Client: My target is a META domain-containing protein from Corallincola, possibly just one domain of it: MKENKMQRHGKKRAWCVLAFITLWPLIGCAPSDQLTPRYSLVGEWIVTSMEGTDLVTNTPITFRFAPDETIAGTGGCNQFSGAYFVENDALRFGQFMVTAMNCKKAQNAQEKHFFANMGLVNQFELAGDTLLLISGDSDIVITAKAMN

The starting binder is an antibody Fv: VH: EVQLQESGPSLVKPSQTLSLTCSVTGDLVTKYLWSWIRKFPGNKLEYMGYIETNGDTHYHPSLKSRISITRDTSKNQYYLQLNSVTTEDTATYYCARIAPYYWGQGTSVTVSS VL: DIVLTQSPATLSVTPGDSVSLSCRASQSVGVSLHWYQQKSHESPRLLIKYGRIRVSGIPSRFSGSGSGTDFTLSINSVETEDFGMYFCQQTKSDPFTFGGGTKLEIK

A model of the two together, with the target as the first chain:
């Protein structure tokens, strides 16, 4: 009876070694993407101002652009995630998936303004550690700083 | 259509304060980043600093002790003050919006006794 | 401070020639390198942003390439209105800095 358990563990170890092979070759097939404006978005950002309201103290709005073209973060109350799409300096977001928490009135209002502004974005600009999210009317609707 | 117009003195004496005004039409000074850039004799450009939408300022380190960039939202203007000028501050001064970039026509300032 | 070195300092050409202007950064600026044109008695005009994005309204004979430390502005078939000064600018790190310029002049 003990020998049957040891044979099961032995076979599992042999199969696990084959799982290490797959990820590295795929990175080598996209050498110029790291040299595009899209890749300059990759990382974490904290909002420092936005159109339509002042920011609520101790209620940070943060988000991360991932290399896999996903965005995730918090609007100050809820967590959100979605897709982002970039061509040159054009930027738009897919529909966000948002958690369903209810916070205090001020936090809820700030978050509503944040998602409304994100829905208007069609372009971005970068200046040092500053990210400007820009509407179709050419207005800056969100300013964010890189999180170091 | 966005337009920027520099105004101020063309001659300033050494040790005085240089004060320039940028008048903005077609945009609100509160909605963009606004900068001052100067071009020295010999075609050298220097980025002096800018003011953000929230009023925060960023200055070139070599100028930080004597530069001030401010704005007046009721007049839709922003300003450069440069204290304790010397002949090395002789330049053409430009105001400019950072994103997207629009430049004023420039104003020539000479610092001379 | 990030130093941008432009070469050549002067480039003398005949209209119709194709040219390349170099900008080299003292450290990597990623893609945060922009190209300006300044003609006599005019304000600088942005041509190329983020290394290779041509600004709306700029003729297609202008193109940019490069990243990191080595950048090139190319002008295919130079026209008479193209003569003037060309500057690169980095916006990766404060303080933002400009190159010394390349003068494009008629031969």

Where do they meet?

Consultant: Binder residues carry the label heavy or light, numbered sequentially along each chain; all others are the target's. The heavy loops cover hydrophobic Leu132 and Ile140, with salt bridges to Asp139 and Lys145. The light chain meets Leu35 to Pro37, Asn88, Asp89, and Glu125 to Gly128. These structures and the binding effects that follow may be plausible, but all are computed rather than measured.

Client: What does the first round, light Ser32Arg, do?

Consultant: It is predicted to improve binding and enters the working design, the best so far, against which each round is judged. The serine in CDR-L1 has no lasting contact, whereas arginine lies against Leu126 and hydrogen-bonds to the Gly128 backbone. Its length probably lets it span a gap that serine cannot.

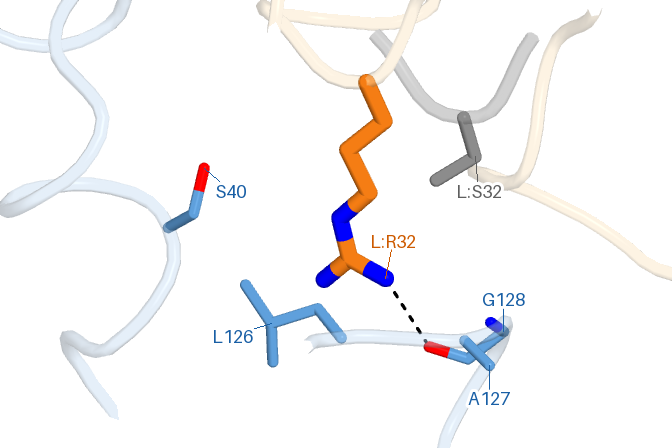
Light Ser32Arg near Leu126 and Gly128, with the old side chain gray, the new one orange and target residues blue. Only one of the repeated predictions is pictured each time, with dashes for its possible hydrogen bonds; the discussion ignores those that don't recur across predictions.

Client: What about heavy Tyr32Leu/Leu33Ile with light Ile53Val?

Consultant: The modelled interaction gets weaker. In CDR-H1, heavy Tyr32 covers Ser138 to Ile140 and hydrogen-bonds to the Ser138 backbone; leucine, lacking a polar group, keeps only Ile140. Heavy Ile33 still meets Leu132, while the shorter light Val53 retains Asn88 but loses Asp89. The missing hydrogen bond may matter, though the mutations cannot be separated.

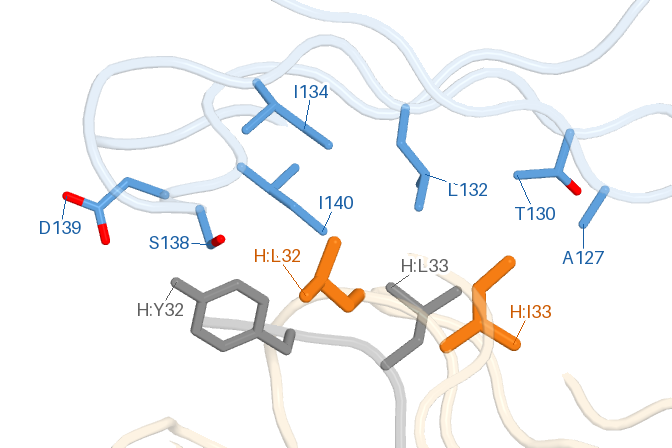
Heavy Tyr32Leu/Leu33Ile beside target Leu132, Ser138 and Ile140.

Client: And heavy Tyr32Leu paired with light Ile53Tyr?

Consultant: That comes out far behind in the prediction. Heavy Leu32 now nestles among Leu132, Ile134 and Ile140, again without the Ser138 bond. Light Tyr53 in CDR-L2 trades Asp89 for Pro37, and light-chain contacts with Leu35 and Thr36 drop away. The added hydrophobic contact apparently cannot cover those losses.

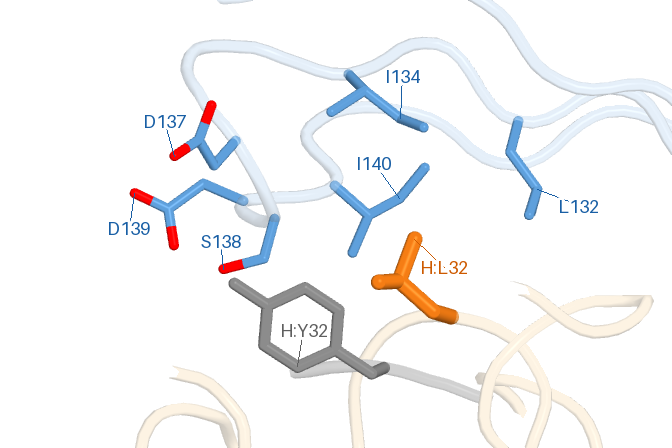
Heavy Tyr32Leu with target Leu132, Ile134, Ser138 and Ile140.

Client: How do heavy Lys31Val and light Tyr50Gln fare?

Consultant: The calculation strongly disfavors them. Heavy Val31 touches Ile140 but cannot form lysine's salt bridge to Asp139. Light Tyr50 rests on Glu125 and hydrogen-bonds to it and to the Leu126 backbone, while glutamine only grazes Pro37, Asp89 and Phe124. Both mutations remove polar links, so either could be responsible.

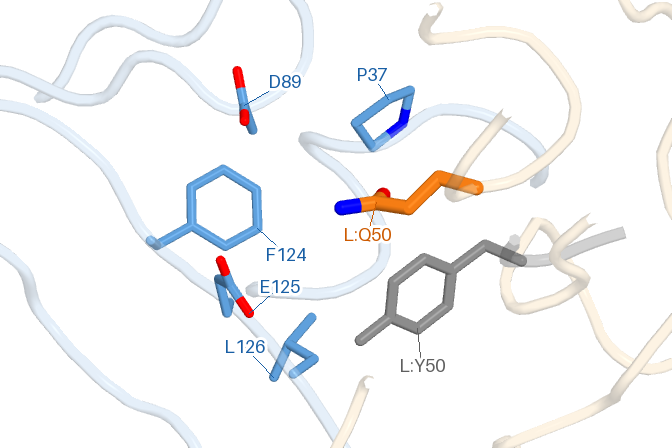
Light Tyr50Gln with target Pro37, Glu125 and Leu126.

Client: What happens with heavy Asn54His alone?

Consultant: Predicted binding is about the same, so asparagine stays. It skims Thr48 and Ser49 from CDR-H2, and histidine settles more fully against Ser49. Extra contact with that small polar residue seems to be worth little.

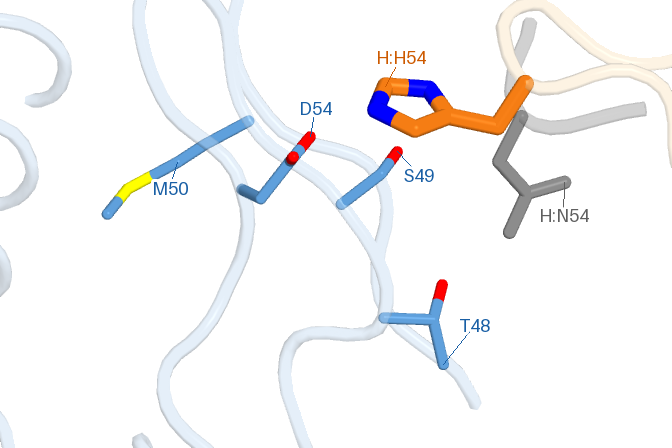
Heavy Asn54His next to target Thr48 and Ser49.

Client: And heavy Glu52Gln with light Val31Asn?

Consultant: They are predicted to destabilize the complex. Neutral heavy Gln52 forfeits the salt bridge to Lys145 and merely brushes Thr143. Polar light Asn31 gives up valine's fit against Leu35 and Thr36, hardly reaching Ser40. Heavy Lys31 also parts from Asp139. Lost charge pairing and lost nonpolar contact are both plausible causes.

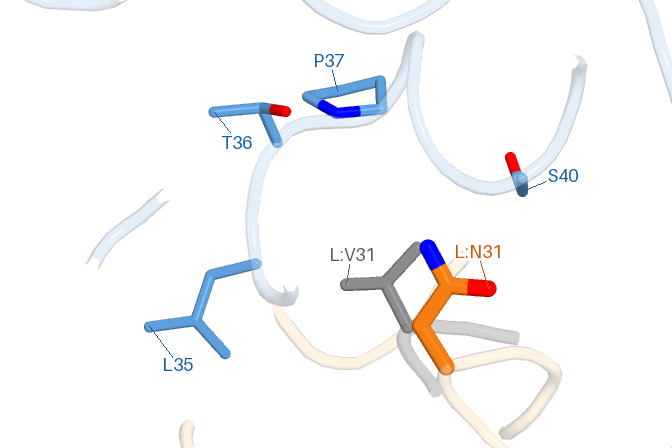
Light Val31Asn near target Leu35, Thr36 and Ser40.

Client: What about heavy Tyr32Pro with light Phe96Arg?

Consultant: The modelled interaction gets much weaker. No reliable placement of the binder emerges, so new contacts cannot explain it. Proline cannot donate tyrosine's hydrogen bond to Ser138 and may distort the loop, while arginine puts a charge where light Phe96 in CDR-L3 lies over Ala127 and Gly128.

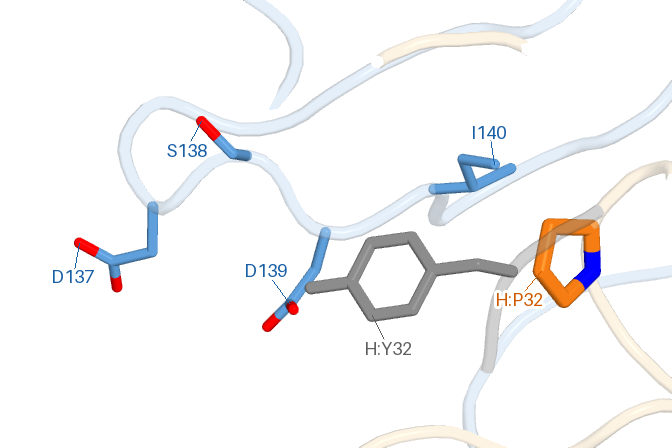
Heavy Tyr32Pro alongside target Asp137 to Ile140.

Client: How does heavy Leu33Phe with light Gly30Asp compare?

Consultant: The pair comes out ahead in the prediction, and both join the working design. Heavy Leu33 reaches only Leu132; phenylalanine spreads across Thr130, Leu132, Ile140 and Thr143. Heavy Thr53 gains contact with Ile140, although heavy Lys31 loses its Asp139 bridge. Light position 30 has no persistent contact before or after, so the broad ring is the likelier contributor, but this round does not isolate it.

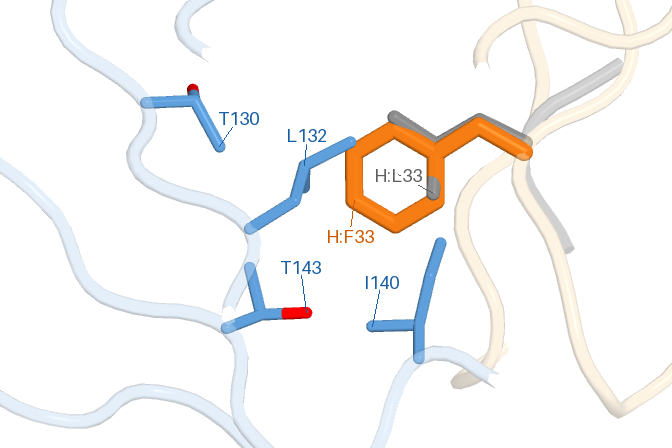
Heavy Leu33Phe among target Thr130, Leu132, Ile140 and Thr143.

Client: What does heavy Thr53Tyr do?

Consultant: It is predicted to impair binding severely. Threonine in CDR-H2 sits against Ile140, whereas tyrosine contacts and hydrogen-bonds to Ser49. Heavy Lys31 switches its salt bridge from Glu51 to Asp139, and heavy Tyr32 loses packing against Ser138 and Asp139. The bulky ring seems to unsettle the neighboring loop.

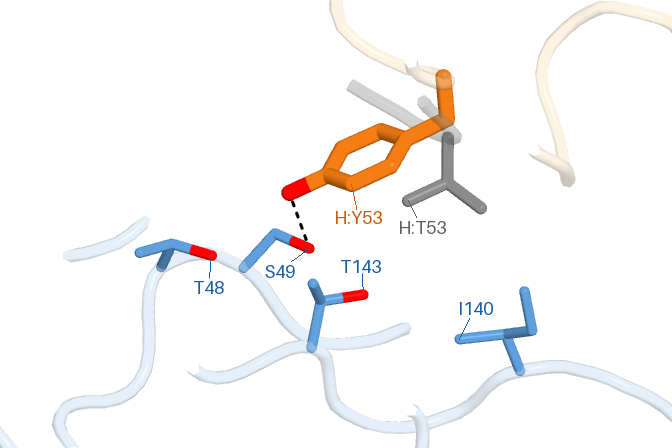
Heavy Thr53Tyr with target Ser49 and Ile140.

Client: And heavy Phe33His with light Ile53Thr?

Consultant: This pair falls behind in the prediction. Histidine keeps Leu132 and Ile140 and hydrogen-bonds to Thr143, but no longer covers Thr130. Light Thr53 meets Asn88 as isoleucine does. A smaller, more polar ring probably suits the hydrophobic patch less, though the light mutation may contribute.

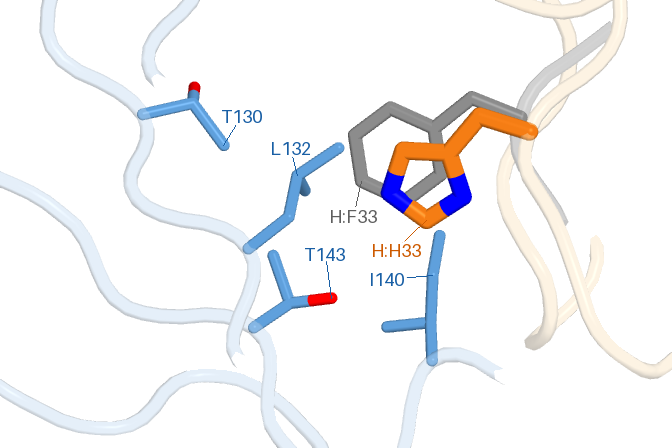
Heavy Phe33His facing target Thr130, Leu132, Ile140 and Thr143.

Client: What about heavy Tyr32Asn/Ile98Leu/Ala99Val?

Consultant: The modelled interaction gets stronger, and the working design takes all three. Heavy Asn32 preserves the Ser138 backbone bond and the Ile140 contact with a smaller side chain. In CDR-H3, heavy Val99 adds Ile134 to alanine's contact with Glu125, while heavy position 98 still only grazes Leu132. Heavy Asp27 and heavy Pro100 also engage Ser138. Keeping the polar link while extending nonpolar contact may explain the gain, but no single mutation can be credited.

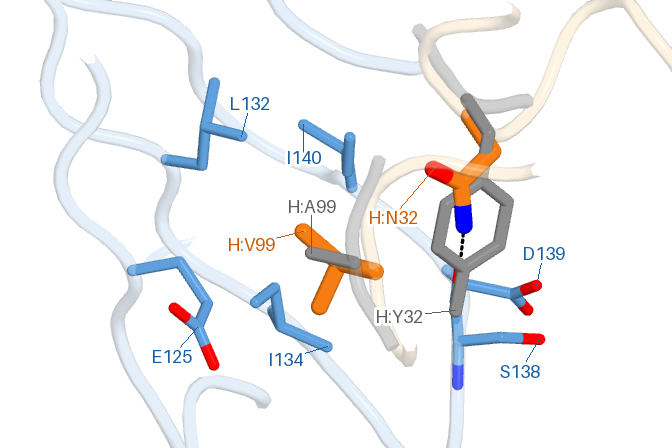
Heavy Tyr32Asn/Ala99Val with target Glu125, Ile134, Ser138 and Ile140.

Client: How do heavy Phe33Asp/Pro100His fare?

Consultant: They are predicted to destabilize the complex greatly. The binder's position is too uncertain to assign contacts. Aspartate would bring a charge to Leu132 and Ile140 in place of the ring, which is probably costly, and replacing heavy Pro100, which rests on Ser138, could reshape CDR-H3.

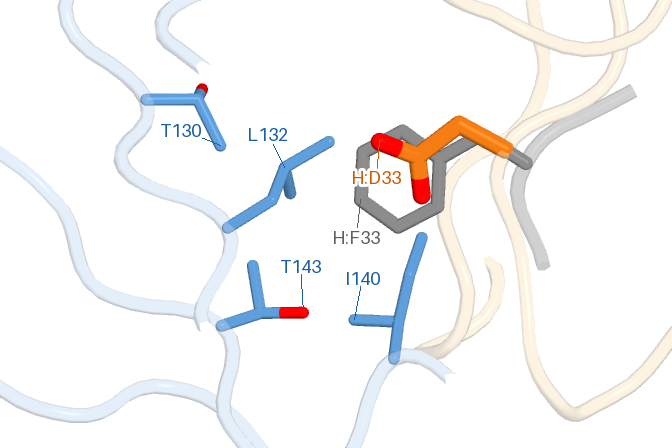
Heavy Phe33Asp, with the variant laid onto the earlier design's pose, near target Leu132 and Ile140.

Client: And light Arg52Ser?

Consultant: The prediction is essentially unchanged, and arginine remains. It only brushes Leu35 and Thr36 from CDR-L2, and serine makes no lasting contact, so the position looks peripheral.

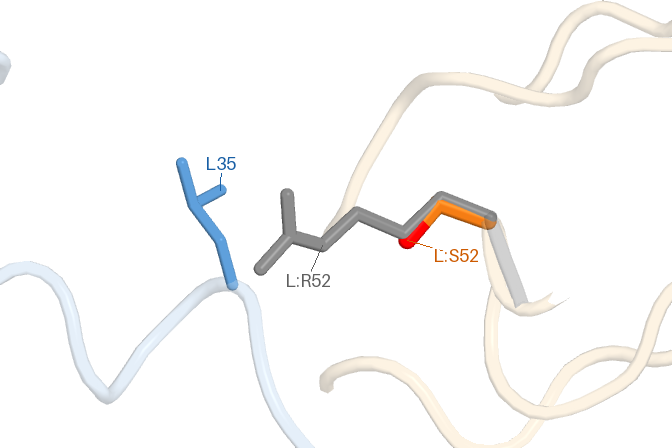
Light Arg52Ser near target Leu35, with the old binder laid onto the new pose.

Client: What happens with heavy Leu98Glu plus light Tyr50Arg/Thr91Ile?

Consultant: The calculation disfavors them. Light Arg50 forms a salt bridge with Glu125 and meets Phe124, but loses tyrosine's Pro37 contact and Leu126 backbone bond. Light Ile91 keeps the backbone bond to Gly128 and gains Leu126, which light Arg32 relinquishes. Light Val31 leaves Leu35 and Pro37, and heavy Glu98 finds no partner. The new charge pair apparently does not repay the rearrangement.

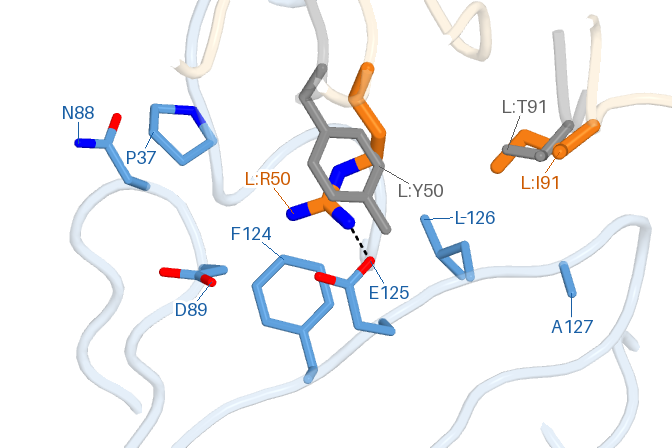
Light Tyr50Arg/Thr91Ile with target Pro37, Phe124, Glu125 and Leu126.

Client: What about heavy Thr53Asp?

Consultant: It is predicted to impair binding. Aspartate barely reaches Ile140, where threonine fits closely. Heavy Lys31 loses its backbone bond to Ile140, and heavy Asp27 its bond to Ser138, though its like-charge approach to Asp139 is relieved. Together with the tyrosine result, this suggests the position prefers something compact and uncharged.

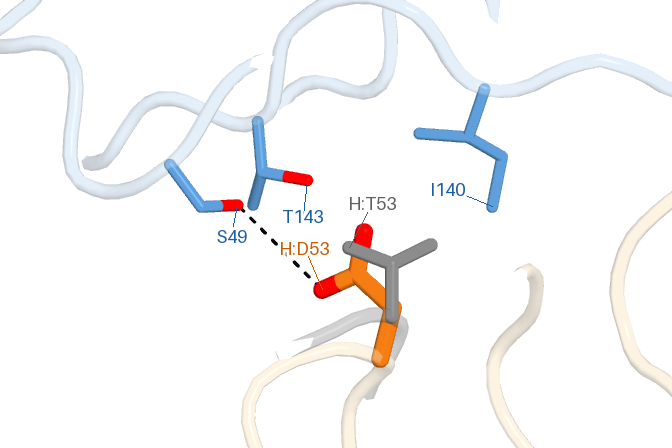
Heavy Thr53Asp beside target Ser49, Ile140 and Thr143.

Client: Which design is best overall?

Consultant: The one carrying heavy Tyr32Asn/Leu33Phe/Ile98Leu/Ala99Val and light Gly30Asp/Ser32Arg, which comes out far ahead of the start in the prediction, with a confidently modelled interface: VH: EVQLQESGPSLVKPSQTLSLTCSVTGDLVTKNFWSWIRKFPGNKLEYMGYIETNGDTHYHPSLKSRISITRDTSKNQYYLQLNSVTTEDTATYYCARLVPYYWGQGTSVTVSS VL: DIVLTQSPATLSVTPGDSVSLSCRASQSVDVRLHWYQQKSHESPRLLIKYGRIRVSGIPSRFSGSGSGTDFTLSINSVETEDFGMYFCQQTKSDPFTFGGGTKLEIK

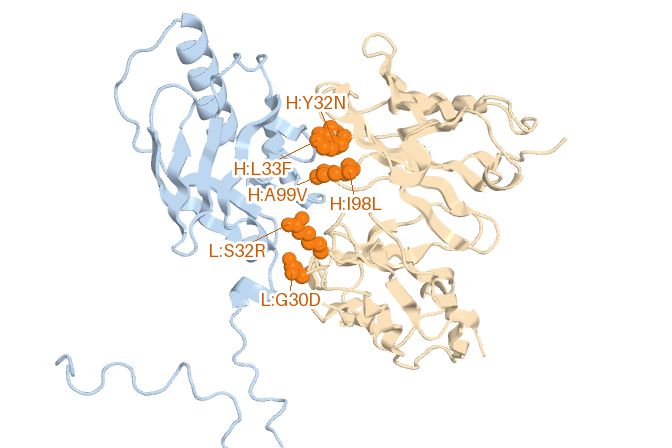
The whole final complex, target pale blue and binder pale orange, with side chains that differ from the start as orange spheres.

Client: So what does this target want from a binder?

Consultant: The predictions favor nonpolar cover over Leu132, Ile134 and Ile140, supplied by an aromatic heavy Phe33, a branched heavy Val99 and a compact, neutral heavy Thr53. At heavy position 32 they favor a hydrogen-bond donor for the Ser138 backbone, such as asparagine or tyrosine.

Along Glu125 to Gly128, they favor long light Arg32 and aromatic light Tyr50, each combining packing with a bond to the target backbone, and light Phe96 beside them. The best design also keeps light Val31 against Leu35 to Pro37, acidic heavy Glu52 opposite Lys145, and basic light Lys49 by Asp89 and Glu125.

They disfavor polar or charged residues at heavy 33, bulk or negative charge at heavy 53, leucine or proline at heavy 32, and glutamine or arginine at light 50. The preferences at light 32 and heavy 53 rest on single mutations; the others are inferred from combined mutations or contacts alone and are less certain.